Ribosomal protein uS8, from the bacterial small subunit, poses a problem of mixed chemistry. At this site a helix presents nonpolar side chains among polar and charged ones, beside strands that offer backbone groups, a tryptophan and several positive charges. A binder must cover the greasy parts while compensating the polar groups it removes from water.

Target: MNTDPIADFLTRVRNANLAFLEETQVPFSKMKWKVAGLLKREGFIQDCREETLDDGKKIIRVWLKFAPNRVRVLSGLKRISRPGLRIYADLDDVKKYRRRFGMTVLSTSKGILSDKDALQQKIGGEVLCQVW

Starting nanobody: QVQLVESGGGLVQAGGSLRLSCAASGSTDSIYVMGWYRQAPGKQRDFLAVINYDGDTYYADSVKGRFTISRDNAKNTAYLQMNSLKVEDTAVYYCAAYEEYKLNQPYWGQGTQVTVSS

In silico complex, binder last:
Amino acid sequence: MNTDPIADFLTRVRNANLAFLEETQVPFSKMKWKVAGLLKREGFIQDCREETLDDGKKIIRVWLKFAPNRVRVLSGLKRISRPGLRIYADLDDVKKYRRRFGMTVLSTSKGILSDKDALQQKIGGEVLCQVW
Amino acid sequence: QVQLVESGGGLVQAGGSLRLSCAASGSTDSIYVMGWYRQAPGKQRDFLAVINYDGDTYYADSVKGRFTISRDNAKNTAYLQMNSLKVEDTAVYYCAAYEEYKLNQPYWGQGTQVTVSS
């Protein structure tokens, strides 16, 4: 039973990193797909692909990224907004995010954006997660 | 600083069972994930299982169905129940603890030897 699909996505990616796995899979959704795309674009994961398994289930396959000496490129993940407690950021908050390490992922009226994208578009939104 | 103390290792015949414990002490408020790894001579440390504070678990394929990880959040203790042990399970078993956003900075225990004889 999964009442927070973003938290489930983050947990599965975290577990794969902890296990030093080359890849892992997560049940597909458009929101998860867009989040995975931002992780790929910003270099936190190696790749992500939409696949349909032999049993017909649709998934996202995520390839993890590691540096030499078993160093995890994706070094931290945190769920911010939850179904029972939504957390929002205005433009001033987004400007603050740009001054620190990592990436903040927002759900906005213009789609799922990183803090970098949200600043460029001068827009705020719901804070889905932060990664480092 | 967090300190981890493993216990429960030893010698066991193939097919037998052991239960490992890992007690965390010190600055434990920030610990979100606890896990177990093992290292056989001449090999890299291999992942076995993790459990987060909410009870979600994940297992390596090689031990799924035979090993069970659990935790007692009140005692800051993780457990590894190992059943149907095989000679190939012989290794030093290490407890690890992670803060949610510091996955490259685990705390490690000193390890406990598990030896499975045929």

All structures and outcomes here are model predictions, and none was measured experimentally. Numbering is sequential along each chain and follows no antibody scheme. Each mutant is made from, and compared with, the best design so far, called the incumbent.

## Mutant 1: position 50

What does tyrosine in place of Val50, in the binder's CDR2, do?

Result: A large predicted loss. Valine only grazes target Asn15 and Leu18, and the mutant cannot be placed reliably. There may be too little room against the helix for an aromatic ring.

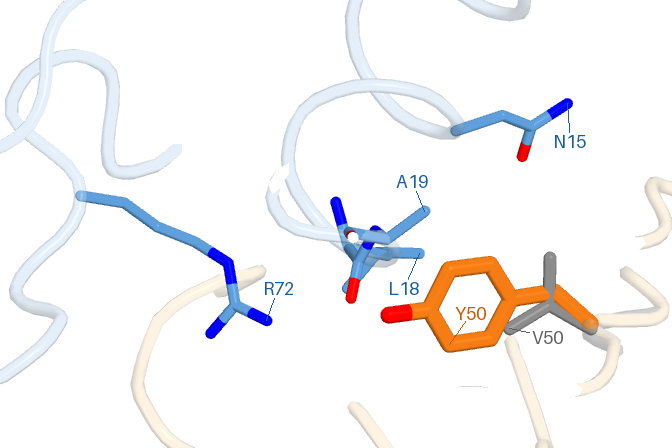
Tyrosine (orange) in place of Val50 (gray), overlaid on the earlier pose, with target Asn15, Leu18 and Ala19 in blue. In every panel, a dashed line is a polar contact in that particular model; some don't hold up in repeat predictions, and the text doesn't count them.

## Mutant 2: position 103

How does the binder fare with glycine in place of Leu103, in CDR3?

Result: Computed binding goes down sharply. Leucine rests against target Leu18, Ser75 and Gly76, while its backbone hydrogen-bonds to Arg72 and Ser75. The mutant has no dependable pose, perhaps because glycine removes that packing and loosens the loop.

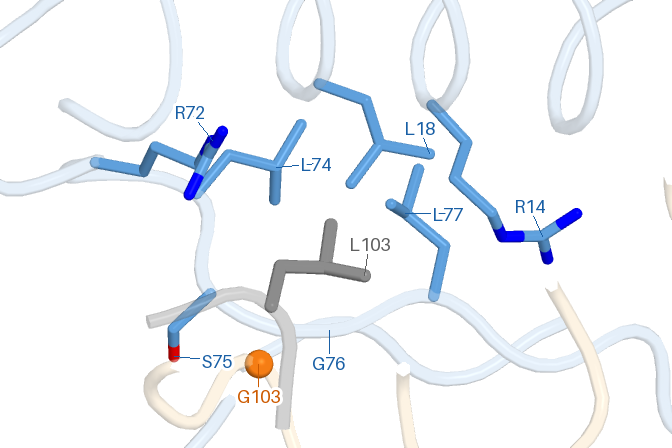
Glycine in place of Leu103, overlaid on the earlier pose near target Leu18, Arg72 and Ser75.

## Mutant 3: position 100

What follows from leucine in place of Glu100, also in CDR3?

Result: Predicted affinity is lower. Glutamate forms a salt bridge with target Arg14 and lies against Lys78. Leucine cannot pair with a charge, which may explain why the mutant's placement is uncertain.

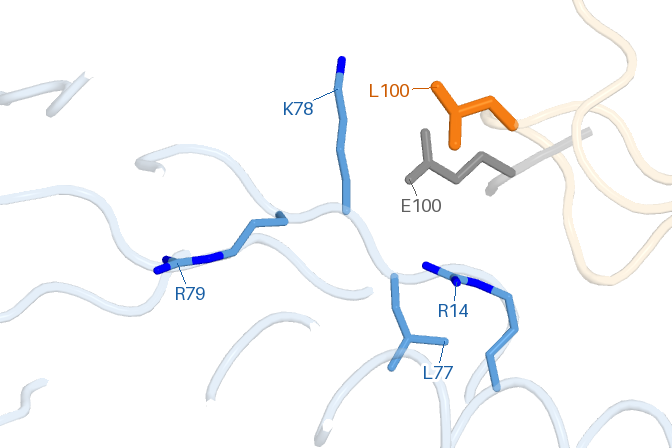
Leucine in place of Glu100, overlaid on the earlier pose beside target Arg14 and Lys78.

## Mutant 4: position 33

What happens with threonine in place of Val33, in CDR1?

Result: A large predicted gain, making this the incumbent. Threonine resembles valine in shape and keeps its contact with target Leu18. New hydrogen bonds appear elsewhere, from binder Asn52 and Asp56 to target Asn15, and between the backbones of binder Glu100 and target Leu77. The benefit may therefore be indirect, through better seating of the loops.

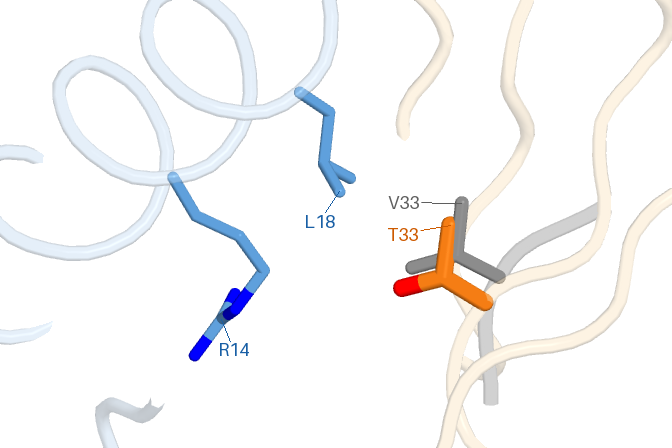
Threonine in place of Val33, with target Arg14 and Leu18.

## Mutant 5: position 100

With Thr33 carried forward, what does leucine in place of Glu100 do?

Result: Predicted affinity is much lower. Here glutamate has a backbone bond to target Leu77 as well as the Arg14 salt bridge and Lys78 contact. No reliable complex emerges with leucine, suggesting that the charge helps position this loop.

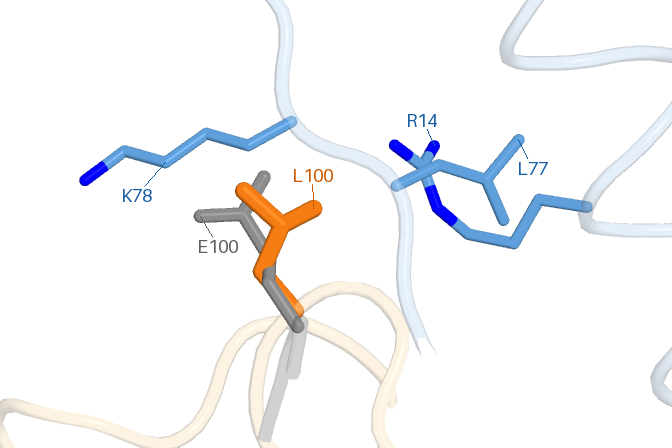
Leucine in place of Glu100, superimposed on the earlier pose with target Arg14, Leu77 and Lys78.

## Mutant 6: position 104

How does serine in place of Asn104, in CDR3, compare?

Result: The predicted loss is large. Asparagine touches target Arg72 and hydrogen-bonds to its backbone. Serine is also polar but may be too short to reach, and the mutant's pose is unresolved.

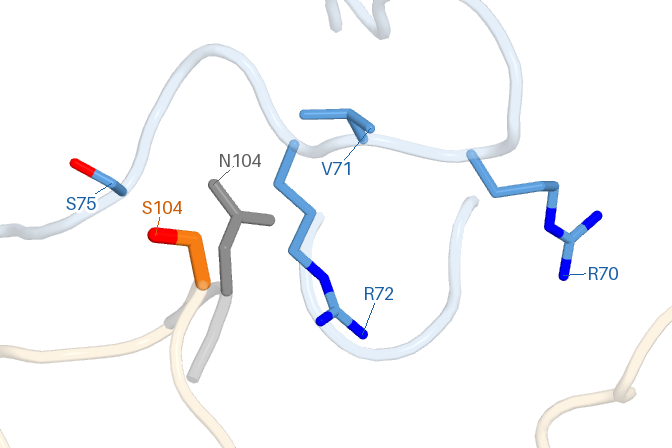
Serine in place of Asn104, near target Val71, Arg72 and Ser75.

## Mutant 7: position 101

What is the effect of glutamate in place of Tyr101, in CDR3?

Result: Computed binding goes up sharply, and this mutant becomes the incumbent. Tyrosine contacts target Lys78 and Trp132 and hydrogen-bonds to Gln130, whereas glutamate keeps only the Trp132 contact. The contacts do not explain the gain, though a negative charge may suit this basic surface.

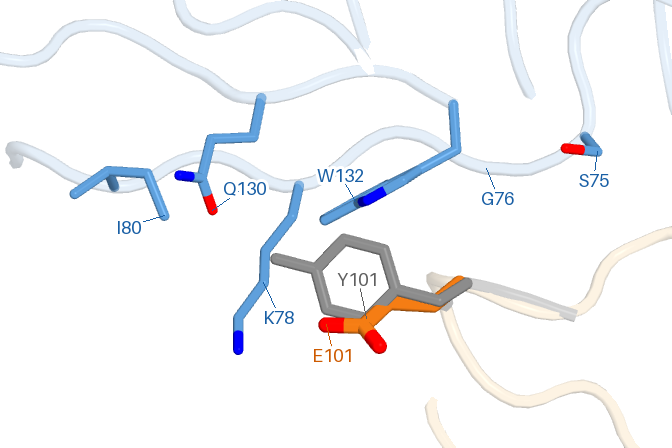
Glutamate in place of Tyr101, with target Lys78, Gln130 and Trp132.

## Mutant 8: position 100

Alongside Thr33 and Glu101, how does leucine in place of Glu100 fare?

Result: A predicted loss. Leucine leans on target Arg14 and bonds to it through its backbone, but gives up the salt bridge, the Leu77 bond and the Lys78 contact. New hydrogen bonds, from binder Thr33 to target Arg14 and binder Tyr98 to target Arg72, apparently do not compensate.

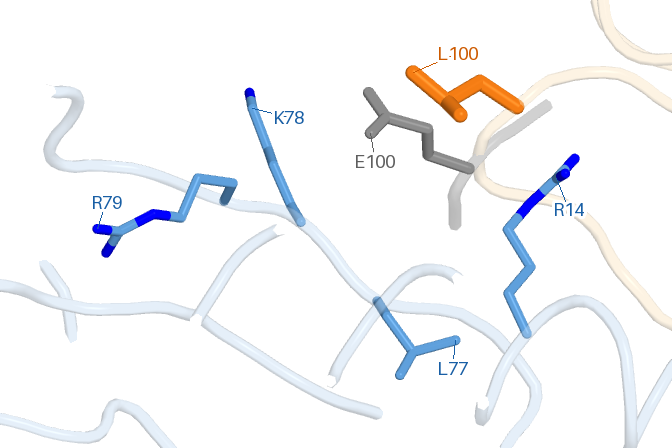
Leucine in place of Glu100, with target Arg14, Leu77 and Lys78.

## Mutant 9: positions 52, 100 and 104

What comes of combining aspartate in place of Asn52 in CDR2, leucine in place of Glu100 and serine in place of Asn104?

Result: Computed binding goes down steeply, and no trustworthy pose remains. The original residues make polar links to target Asn15, Arg14 and Arg72, respectively. All are put at risk together, so the loss cannot be assigned to one mutation.

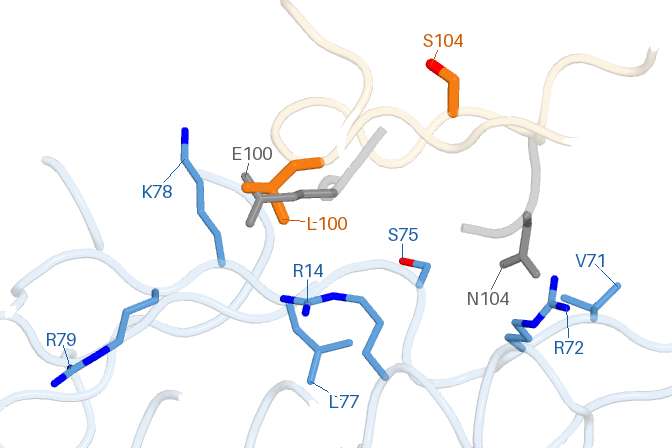
Leucine in place of Glu100 and serine in place of Asn104, overlaid on the earlier pose near target Arg14 and Arg72.

## Mutant 10: position 52

What does aspartate in place of Asn52 do alone?

Result: Predicted affinity is lower. Asparagine hydrogen-bonds to target Asn15, while aspartate merely brushes Thr11. Binder Val50 now touches Asn15, but binder Asp56 loses its bond there. The amide's ability to donate a hydrogen bond, which aspartate lacks, probably matters.

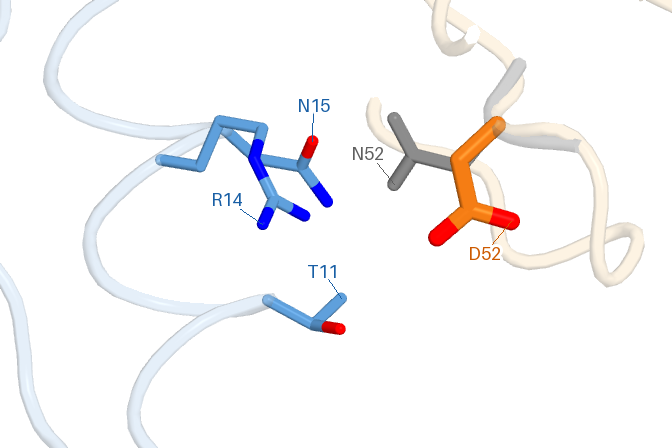
Aspartate in place of Asn52, with target Thr11, Arg14 and Asn15.

## Mutant 11: position 103

How does the present incumbent respond to glycine in place of Leu103?

Result: With a large predicted loss. Leucine still covers target Leu18, Ser75 and Gly76, and without it the binder cannot be positioned with confidence. This pose seems to rely on that nonpolar anchor.

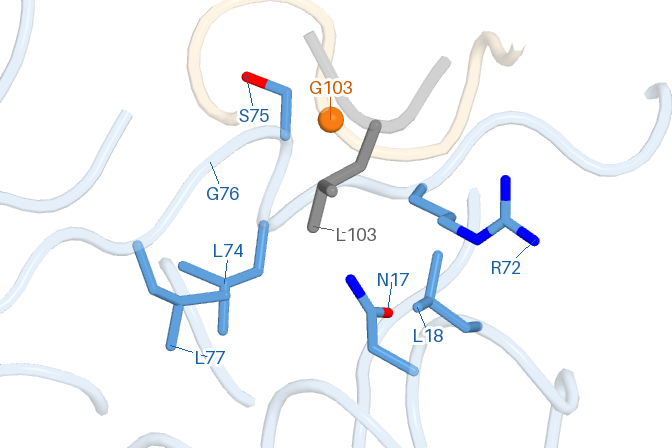
Glycine in place of Leu103, superimposed on the earlier pose with target Leu18, Ser75 and Gly76.

## Mutant 12: positions 100, 103 and 104

What happens with leucine in place of Glu100, glycine in place of Leu103 and serine in place of Asn104?

Result: Predicted affinity is far lower, and the pose is uncertain. The original side chains tie CDR3 to target Arg14, Leu18 and Arg72, and presumably nothing replaces those ties.

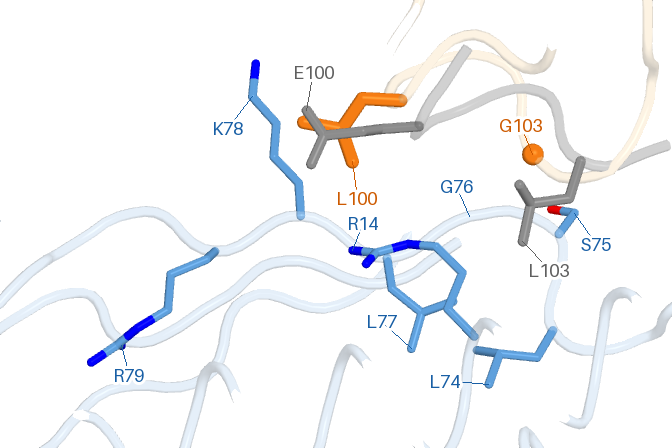
Leucine in place of Glu100 and glycine in place of Leu103, overlaid on the earlier pose near target Arg14 and Ser75.

## Mutant 13: position 104

What about leucine in place of Asn104?

Result: Computed binding goes down a long way, leaving no dependable pose. Leucine is close to asparagine in size, but its side chain cannot hydrogen-bond to the backbone of target Arg72. Taken with serine, this suggests that both reach and polarity matter.

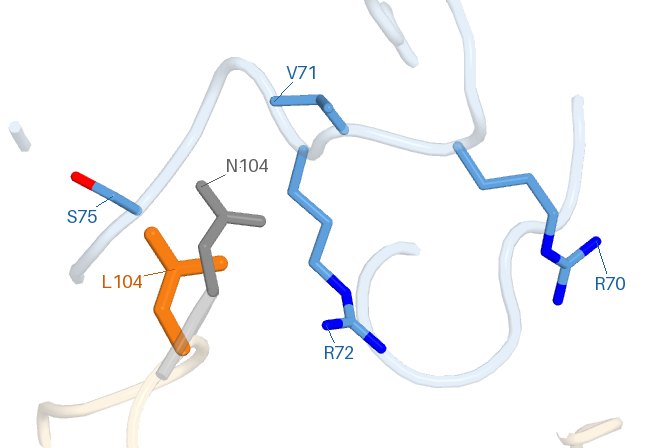
Leucine in place of Asn104, near target Val71, Arg72 and Ser75.

## Mutant 14: positions 32, 100 and 103

What happens with aspartate in place of Tyr32 in CDR1, leucine in place of Glu100 and glycine in place of Leu103?

Result: A predicted gain, giving a new incumbent with a shifted pose. Where tyrosine lay against target Arg14, aspartate forms a salt bridge with it and touches Thr11. Leu100 leaves Arg14 to nestle against target Ala7, Leu10 and Arg79, pairing backbones with Arg79. Gly103 loses leucine's contacts and only skims target Leu77, Lys78 and Trp132.

Binder Thr33 trades target Leu18 for hydrogen bonds to Arg14 and Asn15, while binder Tyr37 and Asn52 lose their hydrogen bonds to the helix. Asp32 plausibly takes over the charge pairing and frees position 100, but it is never tested alone, so credit belongs to the combination.

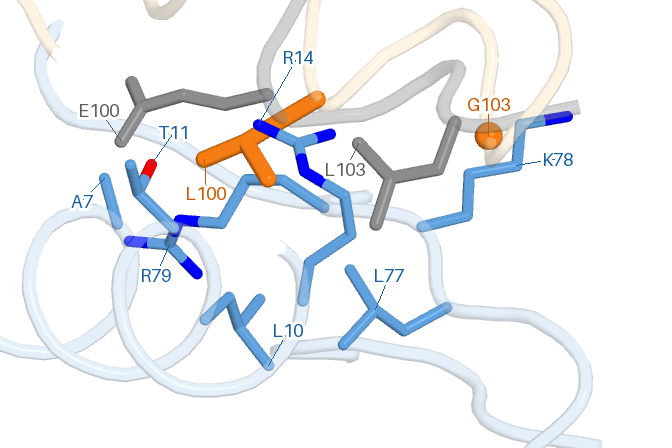
Leucine in place of Glu100 and glycine in place of Leu103, with the old binder laid onto the new pose near target Ala7, Leu10, Arg14 and Arg79.

## Mutant 15: position 58

What does lysine in place of Tyr58, in CDR2, do to this incumbent?

Result: Predicted affinity is much lower, with no reliable placement. Tyrosine lies against target Asn15 and Ala16. Flexible lysine probably covers that patch poorly, and it brings positive charge to a basic site.

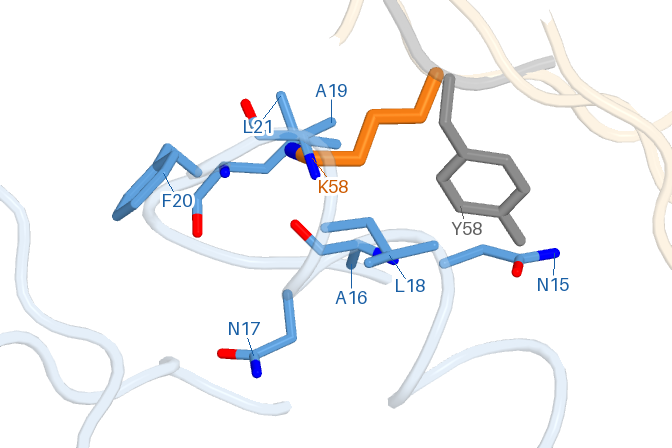
Lysine in place of Tyr58, overlaid on the earlier pose with target Asn15, Ala16 and Leu21.

## Mutant 16: positions 32, 98 and 100

How do tryptophan in place of Asp32, aspartate in place of Tyr98 in CDR3 and tryptophan in place of Leu100 fare together?

Result: A large predicted loss, and the complex is unresolved. In the incumbent, Asp32 pairs with target Arg14, Tyr98 covers target Arg14 and Leu18, and Leu100 fits against target Ala7 and Leu10. Lost charge pairing, lost packing and crowding could each contribute.

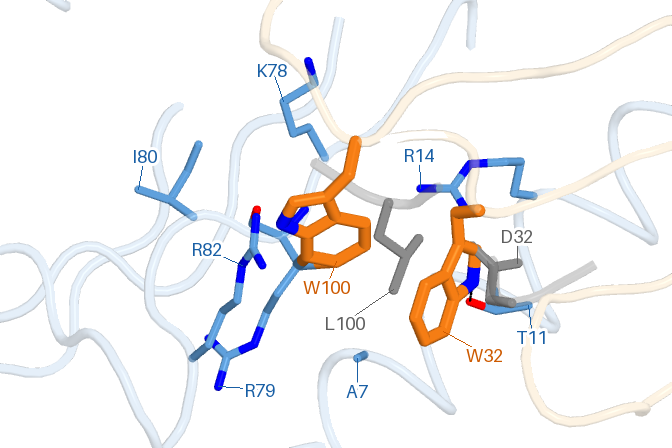
Tryptophan in place of both Asp32 and Leu100, near target Ala7, Thr11, Arg14 and Arg79.

## What the predictions favor

The best design is mutant 14, carrying Asp32, Thr33, Leu100, Glu101 and Gly103. Its modelled interface is confident, and its predicted affinity is far higher than the starting nanobody's.

Final sequence: QVQLVESGGGLVQAGGSLRLSCAASGSTDSIDTMGWYRQAPGKQRDFLAVINYDGDTYYADSVKGRFTISRDNAKNTAYLQMNSLKVEDTAVYYCAAYELEKGNQPYWGQGTQVTVSS

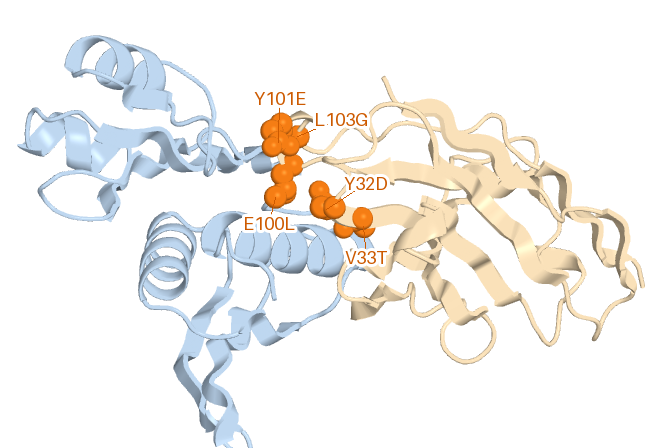
The final complex, with the target pale blue, the binder pale orange and side chains that differ from the start as orange spheres.

The predictions favor acidic partners for the target's arginines: binder Asp32 for Arg14, Asp56 for Arg12 and Glu101 for Arg82. Every incumbent has a salt bridge to Arg14, from position 100 or 32. Along the target helix they favor small, polar Thr33, compact Val50 and aromatic Tyr58 on the binder, whose Phe47 and Tyr98 cover target Leu18. At the strands, binder Leu100 supplies nonpolar packing and a backbone bond, and the amide of Asn104 reaches the target backbone, now at Ser75.

They argue against a bulky ring at binder position 50, lysine at 58 and, as tested in the earlier pose, aspartate at 52 and serine or leucine at 104. Leu100 and Gly103 are best avoided as single mutations, since they are favored only together with Asp32, in a pose where target Arg14 keeps an acidic partner.